# Substitutions in a nanobody against a 4Fe-4S Wbl-type domain-containing protein

The target is a 4Fe-4S Wbl-type domain-containing protein, and the binder is a nanobody.

Target sequence: MSSESHELRPRKTPCATCPYRRDVPSGLWDESEYAKLQSYDGDTGQQAEAGAFAVFLCHQQDGCMCAGWIGTHDPEELLALRLAGGRVDWDAVREFETSVPLHESGSAAAAHGLKDYFDPGEKAREQIRKLTRAEALRKEQER

Starting nanobody sequence: QVQLQESGGGLVQAGGSLRLSCAASGNISSDTSMGWYRQAPGKEREFVAAIFRFIPNSYADSVKGRFTISRDNAKNTVYLQMNSLKPEDTAVYYCASGHKVYWGQGTQVTVSS

Predicted starting complex, target first:
């Protein structure tokens, strides 16, 4: 009874900094995020070899799955969703659509993100400062 | 704040070798991604090599097979081993840290023919 509110669903839209979005600047995220994107490509066997067993959660909204991740892949072919089973709101997943342009794969998103990894443009530098500030605040709260 | 300090540059004959070092200090993880760039007079800064935690190291086509990037996490130091040097490799070499975009002040490499 108390667990009925635990079903995971996609965020309604990809977040403003989502690495799957074509319009998010290159170089915004750490390399570990870009490596993670690539691990969800391919068939379920390839995903298992890459260790992609966990649902990709939204960075900005607790209790949600990454909308860019859901929108970029075929949800029926995501190993992590199959393993999560009843913990996932499958109606919400199957109904998910977005007009936000997304990269064609995790690998394409990662290649874009790594392009300016060490030399990001001004727009990316602004976003990096905002994300760094938010991370520092979270670490203060953990004290 | 992070400080990056390059060293190991100098004058070397074509065909020779140099090892550049980039020591990182401050509030930075010892396994942070690091890159090397170079800039010759009158030219744009260009990518040379990068070392990552989770993906394979990267090299510019012009240095593949001649340069090797490596790290010593205990010393917070990244190295660029430069072999078979050519006059075209003459430049100021800079190291950069990933994500937070910190840069060193550079070290001069001059390759004479």
């Amino acid at each position: 009874m108390s667990s009925e509110s635990h079903e995971l669903r996609p965020r309604k839209t990809p977040c403003a900094t989502c690495p799957y979005r074509r319009d998010v600047p290159s170089g915004l995220w750490d390399e570990s995020e870009y490596a993670k994107l690539q691990s969800y490509d391919g068939d379920t066997g390839q995903q298992a070899e890459a260790g992609a067993f966990a649902v990709f959660l939204c960075h900005q909204q607790d209790g949600c799955m990454c909308a860019g991740w859901i929108g970029t892949h075929d949800p029926e072919e995501l190993l992590a969703l199959r393993l999560a089973g009843g913990r996932v709101d499958w109606d919400a997943v199957r109904e998910f659509e977005t007009s936000v342009p997304l990269h064609e794969s995790g690998s394409a998103a990662a290649a874009h993100g790594l392009k300016d990894y060490f030399d990001p443009g001004e727009k990316a530098r602004e976003q990096i400062r905002k994300l760094t500030r938010a991370e520092a605040l979270r670490k203060e709260q953990e004290r | 704040q992070v400080q990056l300090q390059e060293s190991g540059g100098g004058l070397v004959q074509a065909g020779g070798s140099l090892r550049l070092s980039c020591a990182a200090s401050g509030n930075i993880s010892s396994d942070t991604s690091m890159g090397w760039y170079r800039q010759a007079p009158g030219k744009e800064r260009e990518f040379v090599a990068a070392i990552f935690r989770f993906i394979p190291n990267s090299y510019a086509d012009s240095v593949k097979g001649r340069f090797t990037i490596s790290r010593d996490n205990a010393k917070n130091t990244v190295y660029l081993q430069m072999n078979s040097l050519k006059p075209e490799d003459t430049a100021v070499y800079y190291c950069a840290s990933g994500h937070k975009v910190y840069w060193g002040q550079g070290t001069q490499v001059t390759v004479s023919s």

Structures and outcomes alike are computed here: each verdict comes from a predicted interface, not from a measured affinity.

## F54S

The first design replaces F54 of the binder with serine. Residues are numbered sequentially along each chain, and position 54 lies in CDR2. In the starting design, F54 makes a backbone hydrogen bond to the target's E31, and its ring rests against E31 and S32.

The F54S variant, set against the running best, is predicted to be a roughly equivalent binder of the target. The starting design therefore stays as the running best. S54 keeps the backbone hydrogen bond to E31 and adds a second hydrogen bond to the same residue. Nearby, the binder's R53 now packs against E31, while H99 reaches the backbone of G27 and the side chain of Y117. A plausible reading is that these polar contacts make up for the lost ring.

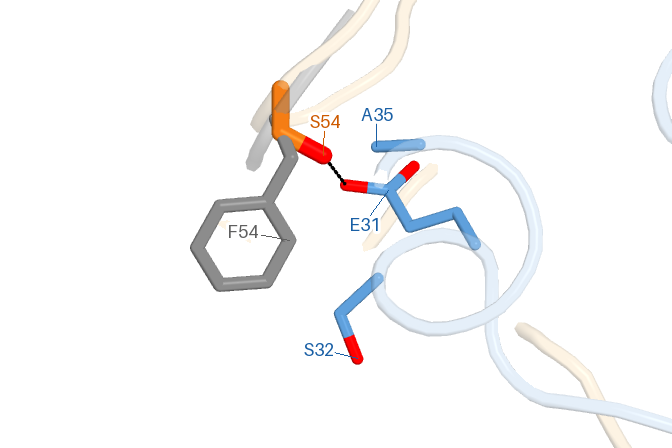
Close-up of F54S, with the old side chain in gray, the new one in orange and the target's E31, S32 and A35 in blue. Throughout, dashed lines are the polar contacts of just the one model drawn; only those that persist from model to model count as bonds in the text.

## S33Y with G35N

The next design changes two CDR1 residues of the binder together. S33 hydrogen-bonds to the target's E31 and packs against Y117 and F118. G35, which has no side chain, only grazes F118. Tyrosine replaces the serine, and asparagine replaces the glycine.

In comparison to the running best, the binder carrying S33Y and G35N shows a predicted loss of affinity for the target, and neither substitution is kept. The model finds no reliable placement for Y33 or N35 against the target. Both new side chains are larger than the ones they replace, so crowding is a likely cause, but this design cannot say which of the two matters more.

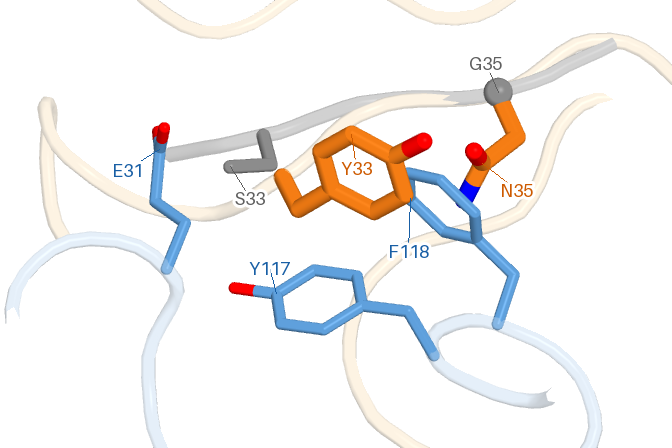
Close-up of S33Y and G35N, laid onto the earlier design's pose, with the target's E31, Y117 and F118.

## A50R with H99Q

This design pairs a CDR2 change with a CDR3 change. The binder's A50 is a small residue packed against the target's F118. H99 hydrogen-bonds to the backbone of L28 and packs on W29. Arginine takes the place of A50, and glutamine the place of H99.

Against the target, A50R and H99Q together make for a worse binder, according to the prediction, and the starting design remains the running best. Neither R50 nor Q99 settles into a trustworthy position. One possible reason is that a long, charged arginine suits the space beside an aromatic ring less well than a small alanine does. The paired change leaves the share of each substitution open.

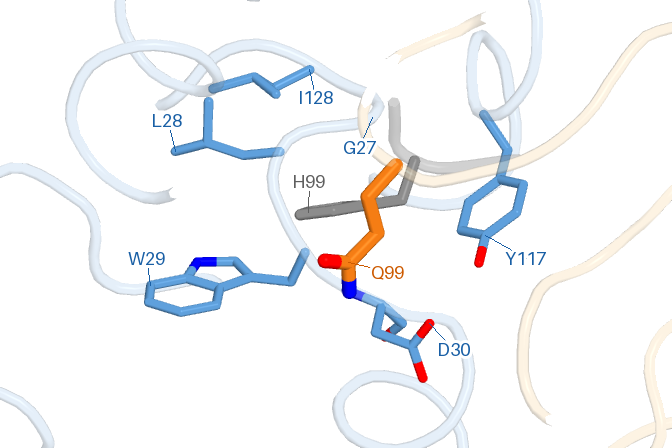
Close-up of H99Q, laid onto the earlier design's pose, with the target's G27, L28, W29, D30, Y117 and I128.

## S33R with H99L

Positions 33 and 99 of the binder now change together. S33 offers its hydrogen bond to the target's E31 and its contacts with Y117 and F118, and H99 offers its hydrogen bond to the backbone of L28 and its packing on W29. Arginine replaces the serine, and leucine replaces the histidine.

The pair S33R and H99L is worth a look, because it is predicted to impair binding to the target. Both substitutions are dropped. The opposite charges of arginine and E31 might have been expected to help, yet the model places neither R33 nor L99 with confidence. The size of arginine may outweigh its charge here, though the change at position 99 could also contribute.

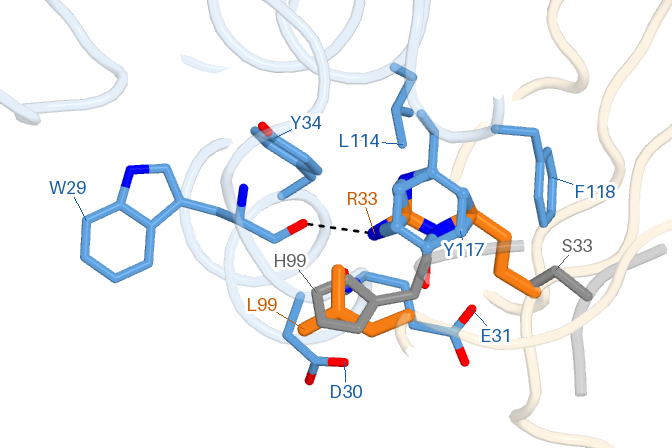
Close-up of S33R and H99L, with the target's W29, D30, E31, Y34, L114, Y117 and F118.

## F52H

F52, in the binder's CDR2, touches four target residues: E31, L114, Y117 and F118. This design puts histidine there, which keeps an aromatic ring but makes it smaller and more polar.

F52H may render the binder, relative to the running best, less potent at binding the target in the model's estimate. The running best is unchanged. H52 has no dependable pose at the interface. Since L114, Y117 and F118 offer largely nonpolar surface, the added polarity is a reasonable suspect.

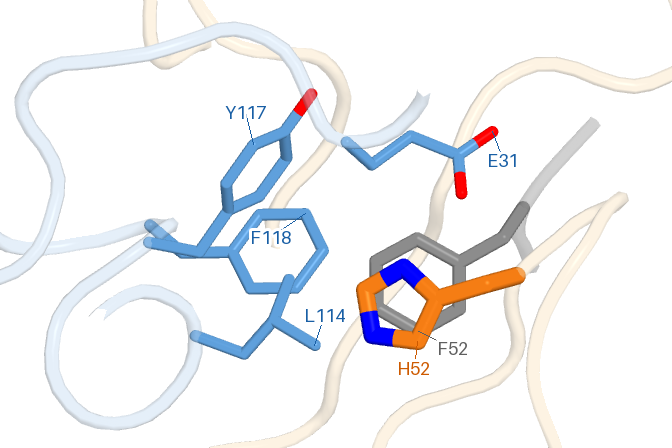
Close-up of F52H, with the target's E31, L114, Y117 and F118.

## F52L

The same phenylalanine, with its contacts to the target's E31, L114, Y117 and F118, is now replaced by leucine. This side chain stays nonpolar but has no aromatic ring.

The F52L variant, set against the running best, is predicted to be a weaker binder of the target, so F52 stays. The model cannot place L52 convincingly. Hydrophobic character alone therefore seems insufficient at this position, and the broad, flat ring of phenylalanine probably matters too.

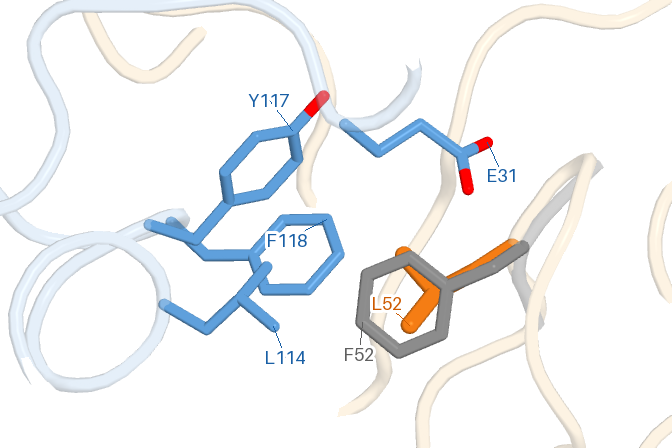
Close-up of F52L, laid onto the earlier design's pose, with the target's E31, L114, Y117 and F118.

## F54D

Attention returns to position 54 in CDR2, where the binder's phenylalanine makes a backbone hydrogen bond to the target's E31 and packs on E31 and S32. Here aspartate replaces it.

In comparison to the running best, the binder carrying F54D shows a predicted loss of affinity for the target, and the substitution is not carried forward. D54 gets no clear placement. Aspartate and E31 are both negatively charged, so repulsion is the likely problem. Serine, which is also small and polar but uncharged, is tolerated at the same position.

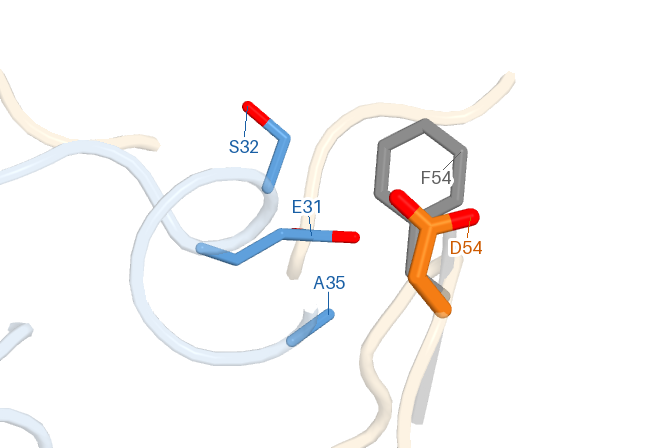
Close-up of F54D, with the target's E31, S32 and A35.

## I55F

I55, also in the binder's CDR2, packs against the target's A35 and L114. This design replaces it with phenylalanine, exchanging a branched aliphatic side chain for a larger aromatic one.

Against the target, I55F makes for a far better binder, as predicted, and F55 becomes part of the running best. The new ring keeps A35 and L114 and adds contacts with E31, Y34, Q38 and A110, all on the target's helices. Elsewhere in the binder, F54 now also touches A35, H99 touches Y117, and V101 touches F118. The larger nonpolar side chain likely covers more of the target's surface than isoleucine can.

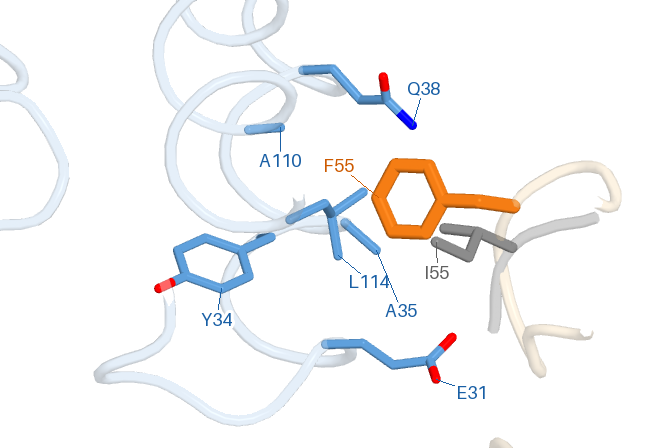
Close-up of I55F, with the target's E31, Y34, A35, Q38, A110 and L114.

## G35V

From here, each design is built on the binder that carries F55. In CDR1, G35 comes only marginally into contact with the target's F118. Valine replaces it, adding a compact, branched, nonpolar side chain.

G35V is worth a look, because it is predicted to impair binding to the target severely. Glycine is retained. V35 has no confident position in the model. Even a modest side chain may be too bulky here, although the slight contact made by G35 does not by itself explain so large a loss.

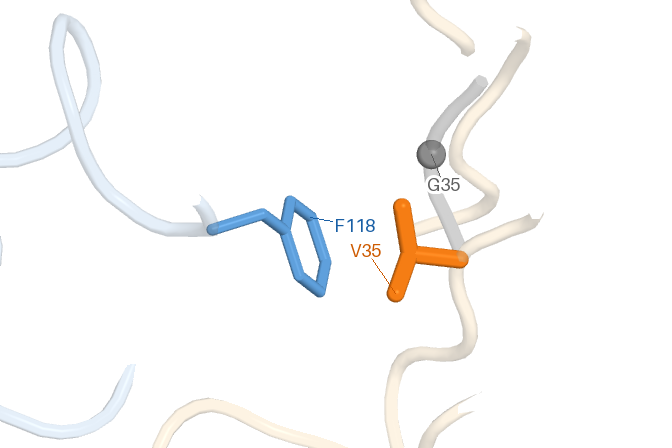
Close-up of G35V, with the target's F118.

## F52T

F52 of the binder still packs on the target's E31, L114, Y117 and F118. Threonine now takes its place, a side chain that is smaller, partly polar and not aromatic.

F52T may render the binder, relative to the running best, far less potent at binding the target, if the prediction holds. The substitution is set aside. T52 is left without a credible pose. Threonine has neither the size nor the ring of phenylalanine, which probably leaves the nonpolar target residues poorly covered.

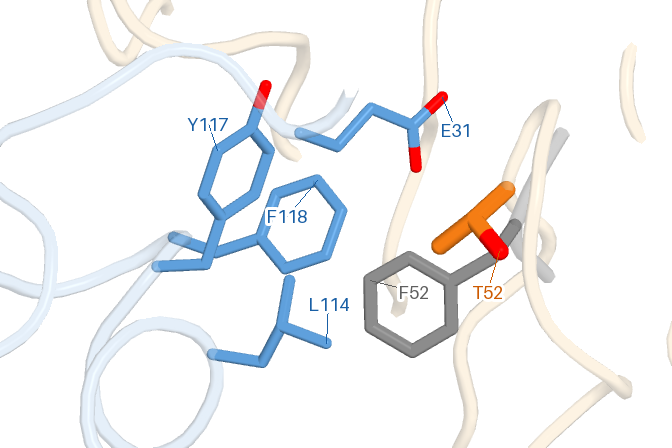
Close-up of F52T, with the target's E31, L114, Y117 and F118.

## H99T

In the running best, H99 in the binder's CDR3 looks busy. It hydrogen-bonds to the backbone of the target's G27, L28 and W29, and it packs on L28, W29, D30, Y117 and I128. This design replaces it with the smaller threonine.

The H99T variant, set against the running best, is predicted to be a nearly equivalent binder of the target, and H99 stays in the running best. T99 makes no lasting contact with the target. The contact list does not explain why so much can be lost at so little cost. It does suggest that the many contacts of H99 contribute less than their number implies.

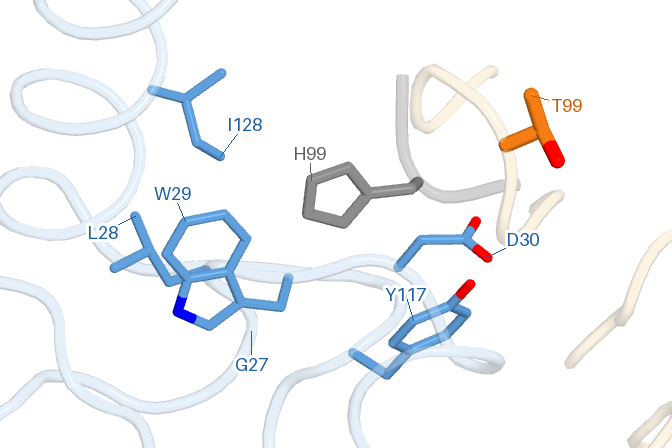
Close-up of H99T, with the target's G27, L28, W29, D30, Y117 and I128.

## F55Y with A96T

This design changes F55 in CDR2 and A96 in CDR3. The binder's F55 packs on the target's E31, Y34, A35, Q38, A110 and L114, while A96 packs on F118. Tyrosine replaces the phenylalanine, adding a hydroxyl group to the ring, and threonine replaces the alanine.

In comparison to the running best, the binder carrying F55Y and A96T shows a large predicted loss of affinity for the target. Both original residues remain. Neither Y55 nor T96 is placed reliably. Each substitution adds size and polarity to a site of close packing, which may be the difficulty, but the two effects cannot be separated.

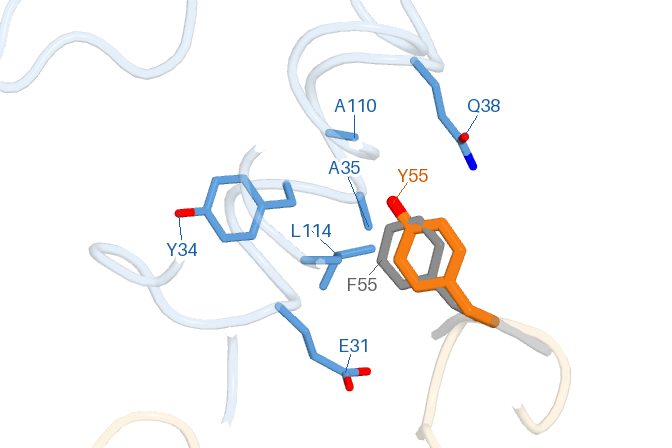
Close-up of F55Y, with the target's E31, Y34, A35, Q38, A110 and L114.

## F52K with F54H

Two CDR2 phenylalanines of the binder change at once. F52 packs on the target's E31, L114, Y117 and F118. F54 makes its backbone hydrogen bond to E31 and packs on E31, S32 and A35. Lysine goes in at 52 and histidine at 54.

Against the target, F52K and F54H together make for a much worse binder in the prediction, and the running best stands. The model is unsure of both new side chains. Lysine could in principle attract E31, but its charge probably suits L114, Y117 and F118 poorly. How much F54H adds to the loss is unknown.

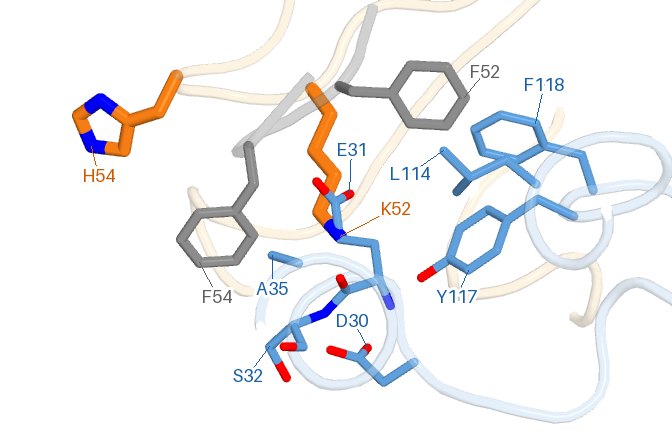
Close-up of F52K and F54H, laid onto the earlier design's pose, with the target's D30, E31, S32, A35, L114, Y117 and F118.

## S33Y

Tyrosine is placed again at position 33 in CDR1, this time as the only change. In the running best, the binder's S33 hydrogen-bonds to the target's E31 and packs on F118.

S33Y is worth a look, because on its own it is predicted to impair binding to the target greatly. Serine is kept. Y33 finds no well-defined place at the interface. With no second substitution to share the blame, the result supports the inference that a large side chain is poorly accommodated here.

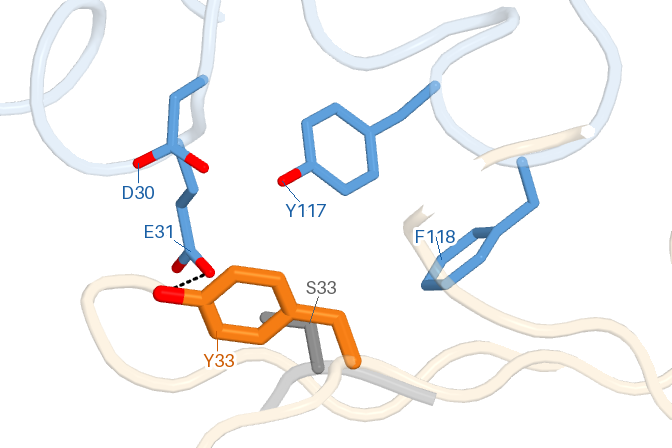
Close-up of S33Y, with the target's D30, E31, Y117 and F118.

## G35L with F52L

This design brings leucine to two positions. The binder's G35 in CDR1 makes slight contact with the target's F118, and F52 in CDR2 packs on E31, L114, Y117 and F118.

G35L and F52L may render the binder, relative to the running best, far less potent at binding the target, by the model's reckoning. Neither leucine is carried forward, and neither has a convincing pose. The outcome fits two earlier observations, that position 35 does poorly with an added side chain and that position 52 does poorly without its aromatic ring. It does not show which counts for more.

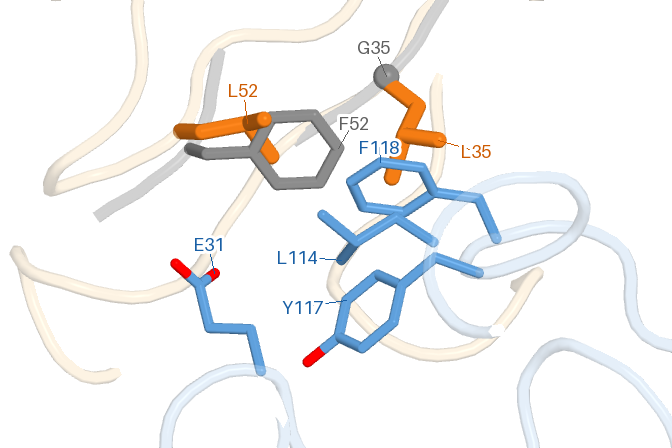
Close-up of G35L and F52L, laid onto the earlier design's pose, with the target's E31, L114, Y117 and F118.

## G35Y with F55L

Here tyrosine replaces G35, the CDR1 glycine that lightly touches the target's F118. Leucine replaces F55, the CDR2 residue that packs on E31, Y34, A35, Q38, A110 and L114.

The variant with G35Y and F55L, set against the running best, is predicted to be a far weaker binder of the target. G35 and F55 both stay. The model locates neither Y35 nor L55 with any certainty. A bulky tyrosine in place of glycine is a likely source of trouble, and leucine covers less surface than phenylalanine, but the design does not apportion the loss.

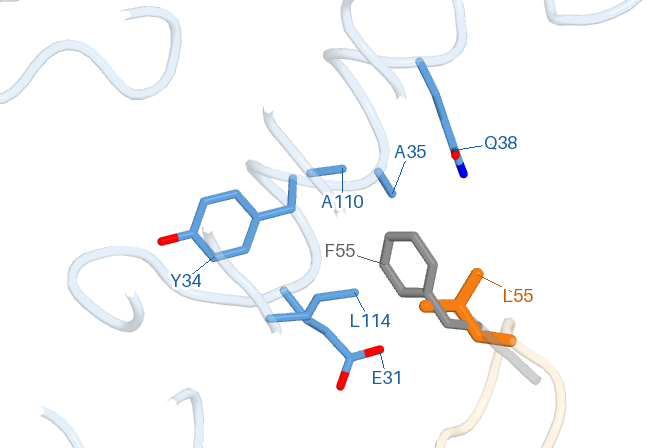
Close-up of F55L, laid onto the earlier design's pose, with the target's E31, Y34, A35, Q38, A110 and L114.

## F54N with G98N

Asparagine enters the binder twice in this design. In CDR2 it replaces F54, which has a backbone hydrogen bond to the target's E31 and packs on E31, S32 and A35. In CDR3 it replaces G98, which lies at the edge of contact with Y117 and F118.

In comparison to the running best, the binder carrying F54N and G98N shows almost no change in predicted affinity for the target, and the running best is not replaced. N54 keeps the backbone hydrogen bond and the packing on E31 and A35, losing only S32. N98 touches Y117 and F118 as lightly as glycine does. H99 gives up its hydrogen bonds to the backbone of L28 and W29 and its packing on W29, again with little apparent penalty. An uncharged polar side chain at 54 seems acceptable beside E31.

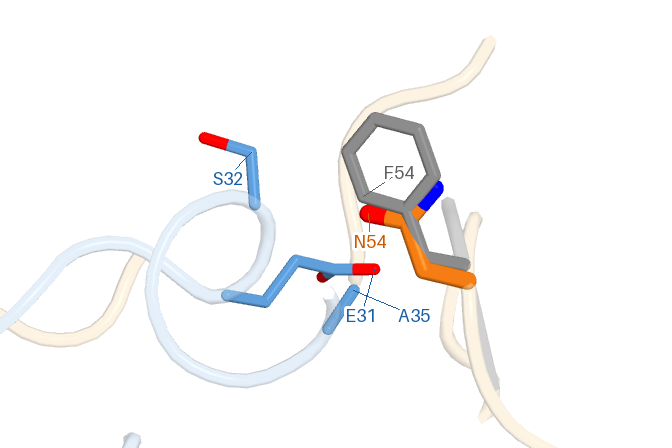
Close-up of F54N, with the target's E31, S32 and A35.

## S58R with G98R

Two arginines are introduced together. The binder's S58, in CDR2, has no steady contact with the target, and G98, in CDR3, only skims Y117 and F118.

Against the target, S58R and G98R together make for a far better binder, again as a prediction, and both arginines join the running best. R58 hydrogen-bonds to the backbone of L114 and K115 and packs on K115, even though both side chains are positively charged. R98 hydrogen-bonds to the backbone of G27 and W29 and packs on Y117. H99 loses its hydrogen bonds to L28 and W29 and its packing on W29. Long side chains that can form several hydrogen bonds probably reach target surface that serine and glycine leave unused. Since the two arrive together, neither can be given the credit alone.

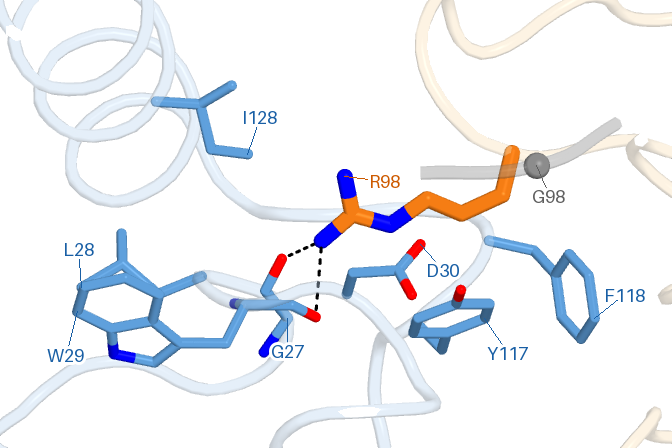
Close-up of G98R, with the target's G27, L28, W29, D30, Y117, F118 and I128.

## The final design

The overall best design carries I55F, S58R and G98R. It is predicted to be a far better binder than the starting design, and its modelled interface is held with moderate confidence.

Final nanobody sequence: QVQLQESGGGLVQAGGSLRLSCAASGNISSDTSMGWYRQAPGKEREFVAAIFRFFPNRYADSVKGRFTISRDNAKNTVYLQMNSLKPEDTAVYYCASRHKVYWGQGTQVTVSS

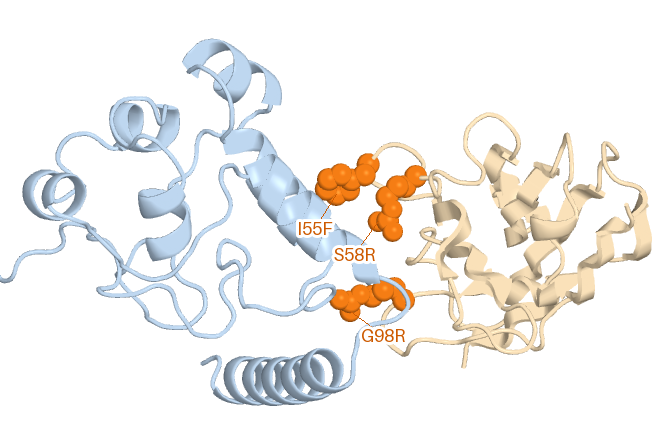
The whole final complex, with the target in pale blue, the binder in pale orange and the side chains that differ from the start as orange spheres.

## What this target wants from a binder

The predictions favor a nonpolar, aromatic core in CDR2. Phenylalanine at 52 meets the target's E31, L114, Y117 and F118, and histidine, leucine and threonine each do worse there on their own. Phenylalanine at 55 spreads over E31, Y34, A35, Q38, A110 and L114 and clearly outdoes isoleucine. Tyrosine and leucine at 55 appear only in losing pairs, so the case against them is less certain.

Position 54 is more forgiving. Serine alone, or asparagine alongside G98N, leaves the prediction about level, whereas aspartate, facing the target's E31, is best avoided.

In CDR1, the predictions favor small residues. Serine at 33 pairs with E31, and tyrosine there is costly even alone. Glycine at 35 is best left as it is, since valine alone is very damaging and every larger replacement tried sits in a losing pair. A50 also looks best kept small, though arginine was tried there only alongside another change.

At the edges of the interface, arginines at 58 and 98 are favored as a pair, through hydrogen bonds to the target's backbone around L114 and K115 and around G27 and W29. Their separate contributions remain unknown. H99 appears dispensable despite its many contacts, a reminder that a long contact list does not by itself mark a position as important.